# Minibinder variants against a bacterial DUF1850 domain-containing protein

Target sequence: MERLFIEVRRMRAVLCRYMMYMLIAASLLHTSCSSAETIEISNQITKEAYLSHIVKAGDILSFEWEHSFEHVLWKEFYRVTDEHTFKLFTIAVQGFGAGIPAEMDCTYRYEDGFIYMENIEGSVFKEFNWIHSQTQLKQITLNDTVLIWGTELPQRAKIRLALQRSTSWLQKIP

Starting binder, the first baseline: EDEYLIVNYKGKEYIVQVIKKIELSSSDNTVYSFLVKDKDDNKYLILVIIDKDGNQKGYISKLN

All structures and outcomes here are computed predictions, and none has been checked by experiment.

## Variant 1

What happens on changing binder serine 33 to glycine?

Result: The variant is a poorer predicted binder. In the baseline, Ser33 on strand 3 hydrogen-bonds to target His67 and rests against Trp74. With glycine, no reliable complex emerges, perhaps because the hydroxyl is gone or the strand loosens.

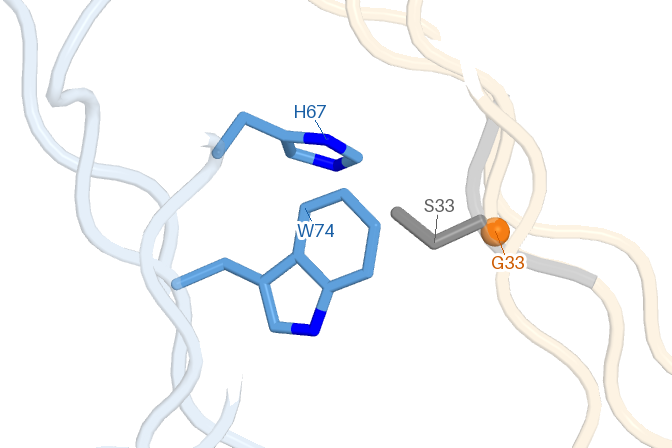
Serine 33 to glycine, with the old side chain gray, the new residue orange, and target His67 and Trp74 blue. Only one of the repeated predictions is pictured each time, with dashes for its possible hydrogen bonds; some don't hold up in repeat predictions, and the text doesn't count them.

## Variant 2

What if leucine 24 to methionine accompanies serine 33 to glycine?

Result: The pair is predicted to diminish binding. Binder Leu24, on strand 2, normally sits among target Trp65, Phe128 and Trp130. The variant's placement is uncertain, and since glycine alone is unfavorable, methionine's effect is unknown.

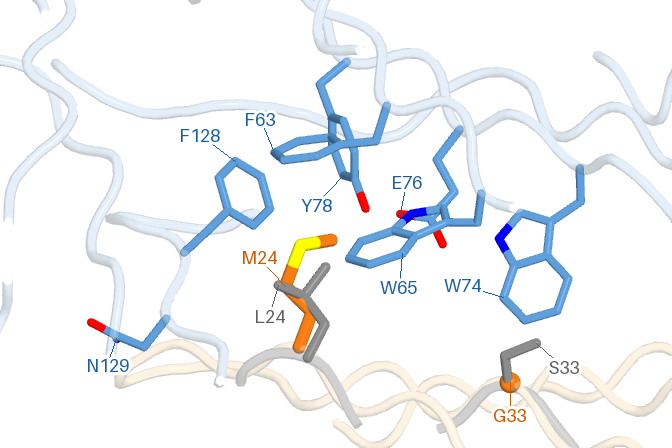
Leucine 24 to methionine and serine 33 to glycine, near target Trp65, Trp74 and Phe128.

## Variant 3

How does asparagine 8 to tyrosine fare?

Result: Predicted binding is essentially unchanged, so the baseline stays. Neither side chain at this strand 1 position makes lasting contact with the target.

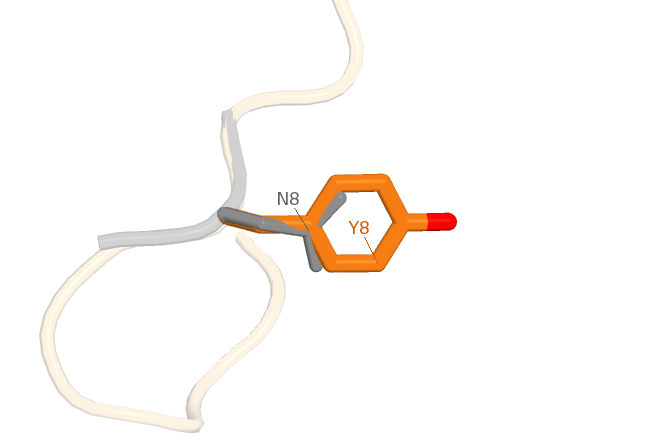
Asparagine 8 to tyrosine, with no target residue close enough to draw.

## Variant 4

What follows from asparagine 29 to threonine plus tyrosine 44 to valine?

Result: This is a poorer predicted binder, with no dependable placement. Baseline Asn29 hydrogen-bonds to the backbone of target Val124 and touches Phe125, while binder Tyr44 has no steady target partner. Threonine may miss that bond, or valine may disturb the binder's fold.

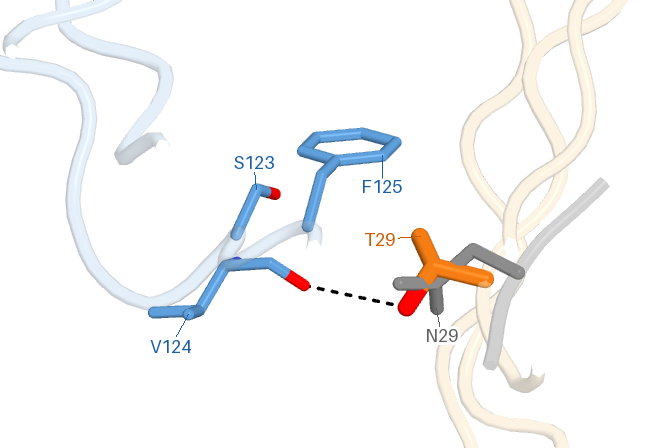
Asparagine 29 to threonine, beside target Ser123, Val124 and Phe125.

## Variant 5

How do leucine 24 to glycine and serine 33 to phenylalanine compare with the baseline?

Result: Together they are predicted to diminish binding. Glycine removes the side chain that meets target Trp65, Phe128 and Trp130, and phenylalanine cannot reproduce serine's hydrogen bond to target His67. Either could explain why the modelled complex becomes uncertain.

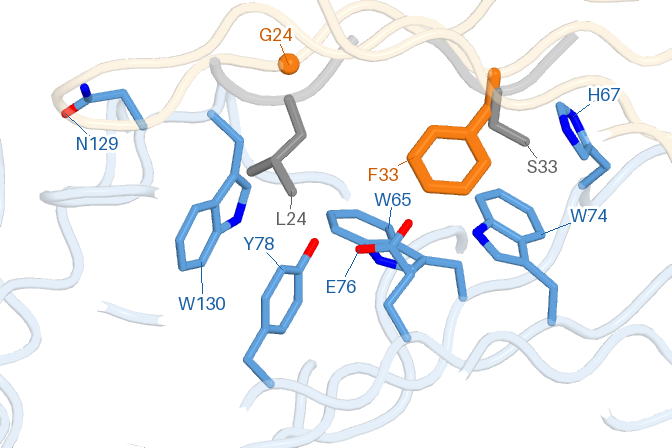
Leucine 24 to glycine and serine 33 to phenylalanine, overlaid on the baseline pose near target Trp65, His67 and Trp74.

## Variant 6

What about serine 26 to arginine with leucine 47 to valine?

Result: A poorer predicted binder results. In the baseline, loop residue Ser26 touches target Glu127, and Leu47 on strand 4 meets target Ile91. Arginine might crowd the loop or valine fall short, but the new contacts cannot be assigned.

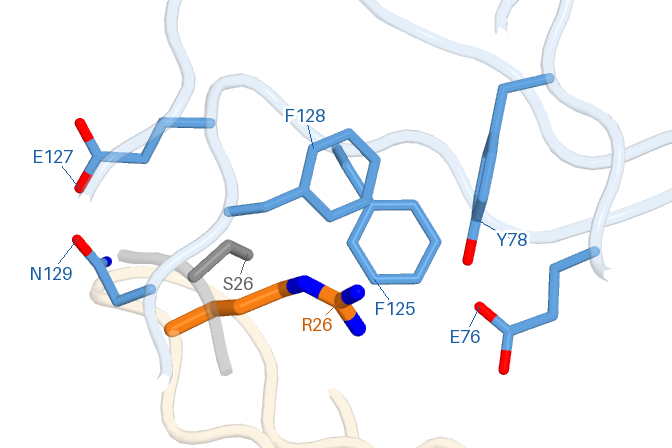
Serine 26 to arginine, overlaid on the baseline pose near target Phe125 and Glu127.

## Variant 7

What is the effect of serine 26 to asparagine with tyrosine 59 to isoleucine?

Result: Binding is predicted to diminish, and the binder has no clear placement. Its strand 5 loses the ring that lies against target Ile91, Met104 and Ile120. That plausibly matters, though the loop mutation beside target Glu127 may contribute.

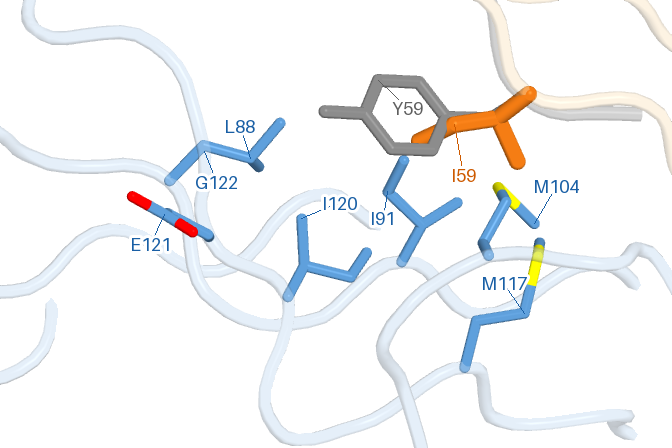
Tyrosine 59 to isoleucine, overlaid on the baseline pose near target Ile91, Met104 and Ile120.

## Variant 8

How does tyrosine 9 to asparagine fare alongside leucine 35 to glutamine?

Result: The combination makes a poorer predicted binder. Baseline Tyr9 contacts target Ile100, and binder Leu35 lies against target His67 and Glu70. Polar amides may replace this packing badly, although the variant's structure is too uncertain to tell.

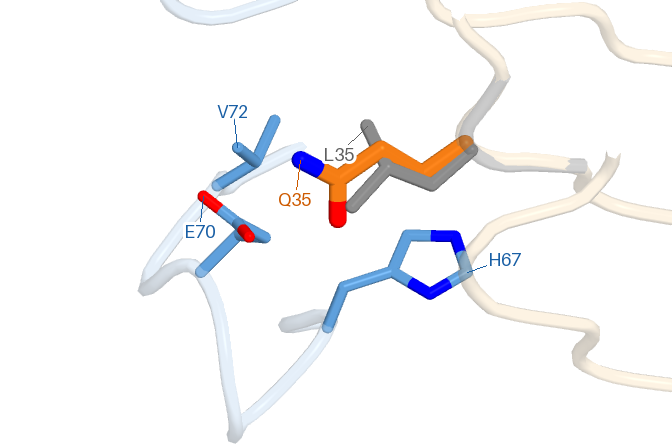
Leucine 35 to glutamine, overlaid on the baseline pose near target His67, Glu70 and Val72.

## Variant 9

What do leucine 24 to glycine and leucine 35 to glutamate do?

Result: They are predicted to diminish binding, leaving no trustworthy complex. Likely costs are lost packing against target Trp65, Phe128 and Trp130, and a negative charge introduced near target Glu70.

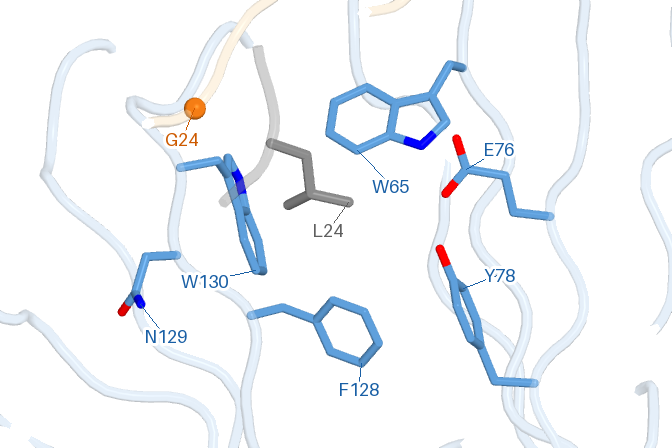
Leucine 24 to glycine, overlaid on the baseline pose near target Trp65, Phe128 and Trp130.

## Variant 10

What happens with aspartate 2 to glutamate and leucine 47 to isoleucine?

Result: This is a better predicted binder and becomes the baseline. Binder Ile47 keeps the contact with target Ile91 and adds Trp74. Binder Leu24 also reaches target Phe63, and binder Ser33 gains a hydrogen bond to target Trp74. Position 2 makes no steady contact either way, so isoleucine's shape is the likelier cause, though it is not tested alone.

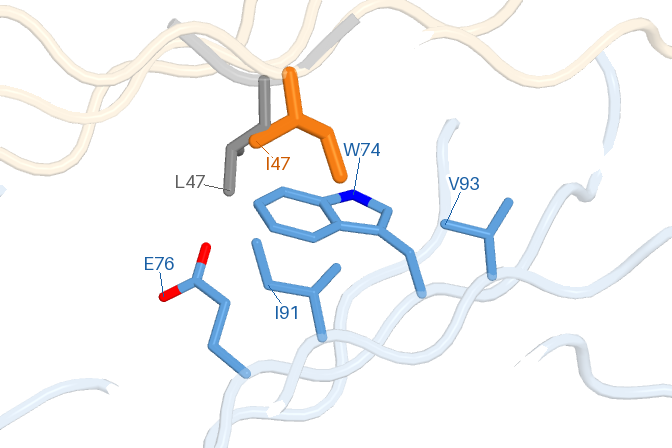
Leucine 47 to isoleucine, beside target Trp74, Ile91 and Val93.

## Variant 11

What about isoleucine 22 to valine with serine 33 to phenylalanine?

Result: The variant is a far poorer predicted binder and cannot be placed reliably. Valine shortens a side chain that touches target Trp65, His67 and Gln136. Phenylalanine adds bulk and removes the hydroxyl bonded to target His67 and Trp74. Both may contribute.

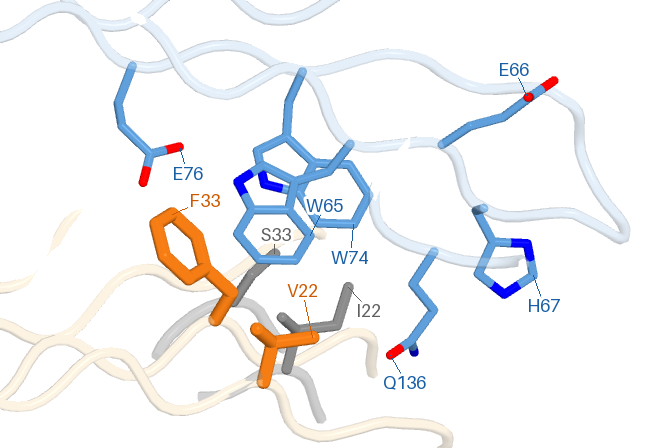
Isoleucine 22 to valine and serine 33 to phenylalanine, near target Trp65, His67, Trp74 and Gln136.

## Variant 12

How do serine 27 to lysine and lysine 57 to arginine fare?

Result: Binding is predicted to diminish. Binder Arg57 retains lysine's hydrogen bond to the backbone of target Glu121 and adds one to Ser123. However, binder position 27 loses its backbone bond to target Glu127, which may outweigh the gain.

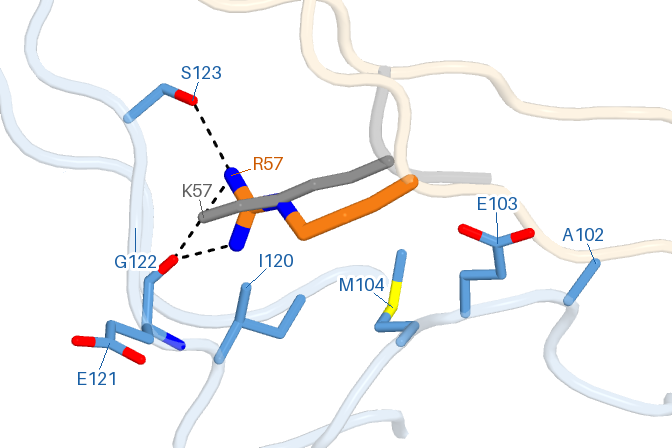
Lysine 57 to arginine, near target Glu121 and Ser123.

## Variant 13

What follows from lysine 20 to aspartate?

Result: This mutation is predicted to boost binding greatly, and it joins the baseline. Lys20, on binder strand 2, only grazes target His67 and Phe69. Aspartate sits against both and hydrogen-bonds to target His67, Gln136 and the Ser68 backbone. The backbone of binder Lys21 also gains a bond to target Gln136. A short hydrogen-bond acceptor apparently suits this cluster of donors better than a long, positive side chain.

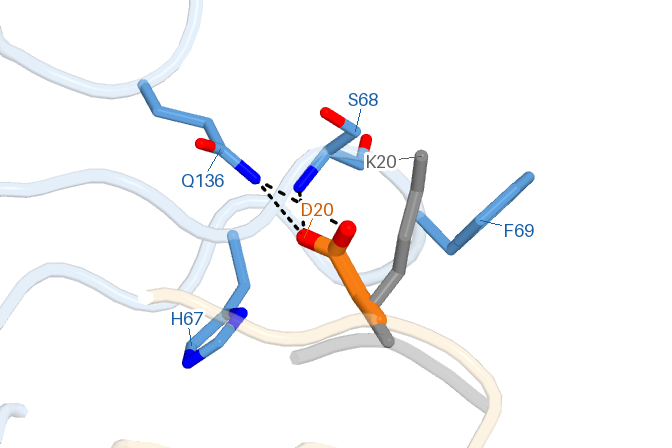
Lysine 20 to aspartate, beside target His67, Ser68, Phe69 and Gln136.

## Variant 14

What is the effect of valine 31 to leucine plus serine 61 to phenylalanine?

Result: The pair gives a better predicted binder, and both mutations carry forward. Ser61 on strand 5 only skims the target, whereas Phe61 meets target Ile91, Val93 and Met117 in a shifted pose. Binder Leu31 keeps target Phe125 but loses Trp74, and binder Ser33 loses its bond to that tryptophan. Covering the hydrophobic patch may drive the gain, but neither mutation is isolated.

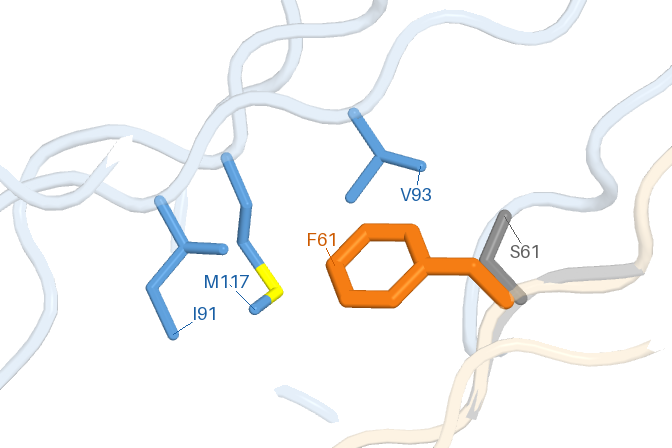
Serine 61 to phenylalanine near target Ile91, Val93 and Met117, with the old binder overlaid on the new pose.

## Variant 15

How does isoleucine 47 to tyrosine compare with the baseline?

Result: Tyrosine is predicted to diminish binding. It keeps target Trp74 and Ile91 and adds Glu76 and Leu88, yet binder Leu24, Tyr59 and Phe61 lose target Phe63, Ile120 and Ile91, respectively. The larger ring seems to disrupt packing elsewhere.

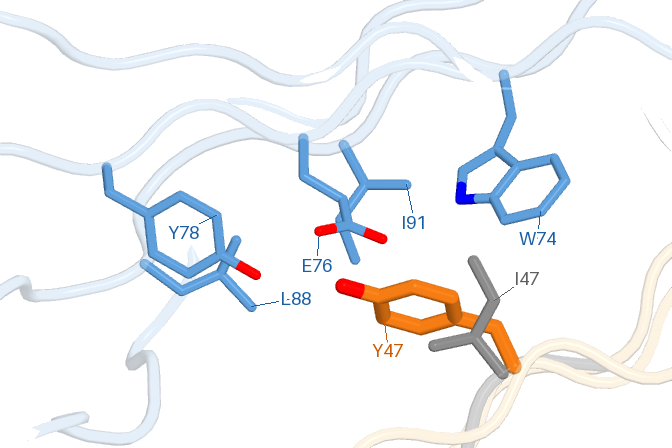
Isoleucine 47 to tyrosine, near target Trp74, Glu76, Leu88 and Ile91.

## Variant 16

What do serine 33 to proline and glutamine 56 to phenylalanine do?

Result: They make a far poorer predicted binder. Proline still touches target Trp74 but loses the bond to His67, while binder Asp20 and Lys21 lose contacts with target Ser68 and Gln136, respectively. Neither residue at position 56 steadily meets the target, so proline, which fits strands poorly, is the likelier cause.

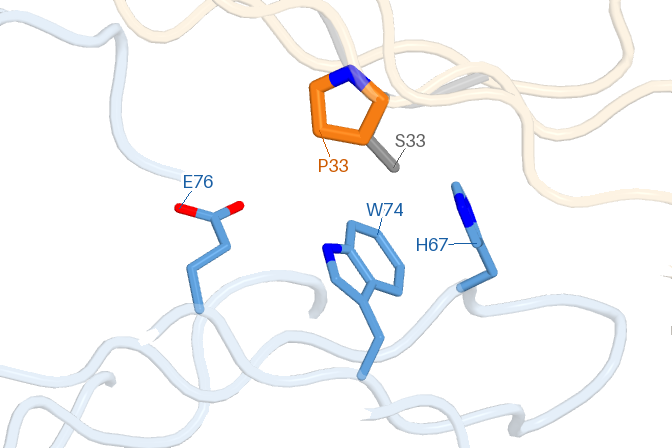
Serine 33 to proline, beside target His67, Trp74 and Glu76.

## Variant 17

What happens on changing serine 27 to threonine?

Result: Predicted binding stays about level, and the baseline stands. Threonine keeps the backbone bond to target Glu127, adds a side-chain bond to it and touches Lys126. Binder Ser26 also gains hydrogen bonds. These extra loop contacts do not explain the flat outcome.

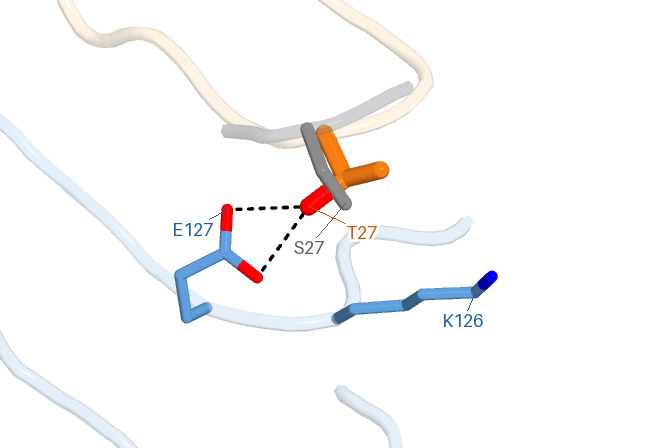
Serine 27 to threonine, beside target Lys126 and Glu127.

## Variant 18

What about isoleucine 6 to valine with aspartate 28 to leucine?

Result: Binding is predicted to remain much the same, so neither is kept. Binder position 28 trades a salt bridge with target Lys126 for packing against Val124 and Lys126, possibly an even exchange. Position 6 has no steady target contact before or after.

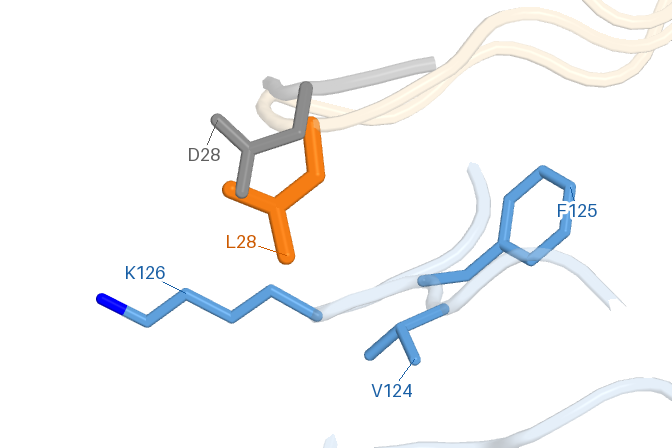
Aspartate 28 to leucine, near target Val124, Phe125 and Lys126.

## What the predictions favor

The best design is variant 14: EEEYLIVNYKGKEYIVQVIDKIELSSSDNTLYSFLVKDKDDNKYLIIVIIDKDGNQKGYIFKLN

It is a far better predicted binder than the start, carrying aspartate 2 to glutamate, lysine 20 to aspartate, valine 31 to leucine, leucine 47 to isoleucine and serine 61 to phenylalanine.

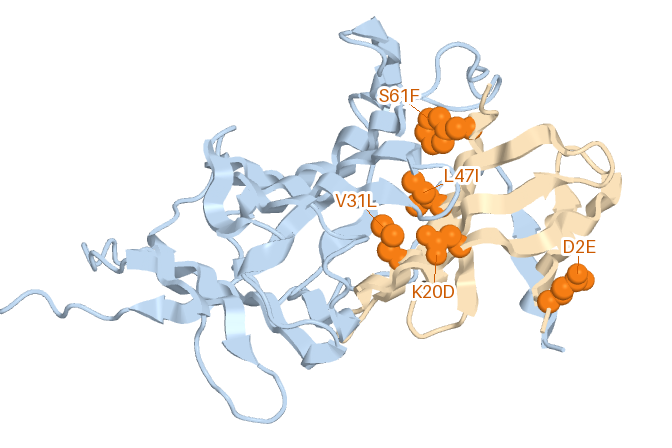
The final complex, with the target pale blue, the binder pale orange and side chains that differ from the start as orange spheres.

Around target His67, the predictions favor small hydrogen-bonding side chains on the binder: aspartate at 20 and serine at 33, each supported by a single-mutation variant.

Elsewhere they favor well-fitted hydrophobic side chains, though mostly on evidence from paired mutations. Binder Ile22 and Leu24 meet the aromatic cluster around target Trp65, and binder Leu35 lies over target His67 and Val72. Binder Ile47 spans target Trp74 and Ile91, while the rings of binder Tyr59 and Phe61 cover the patch around target Ile91 and Met117.

The predictions argue against lysine at binder position 20, glycine at 33 and tyrosine at 47. Less directly, they disfavor phenylalanine or proline at 33, removing the side chain at 24, polar replacements at 35, and giving up the hydrogen bond from binder Asn29. Extra contacts in the binder loop at 27 and 28 bring no clear predicted benefit.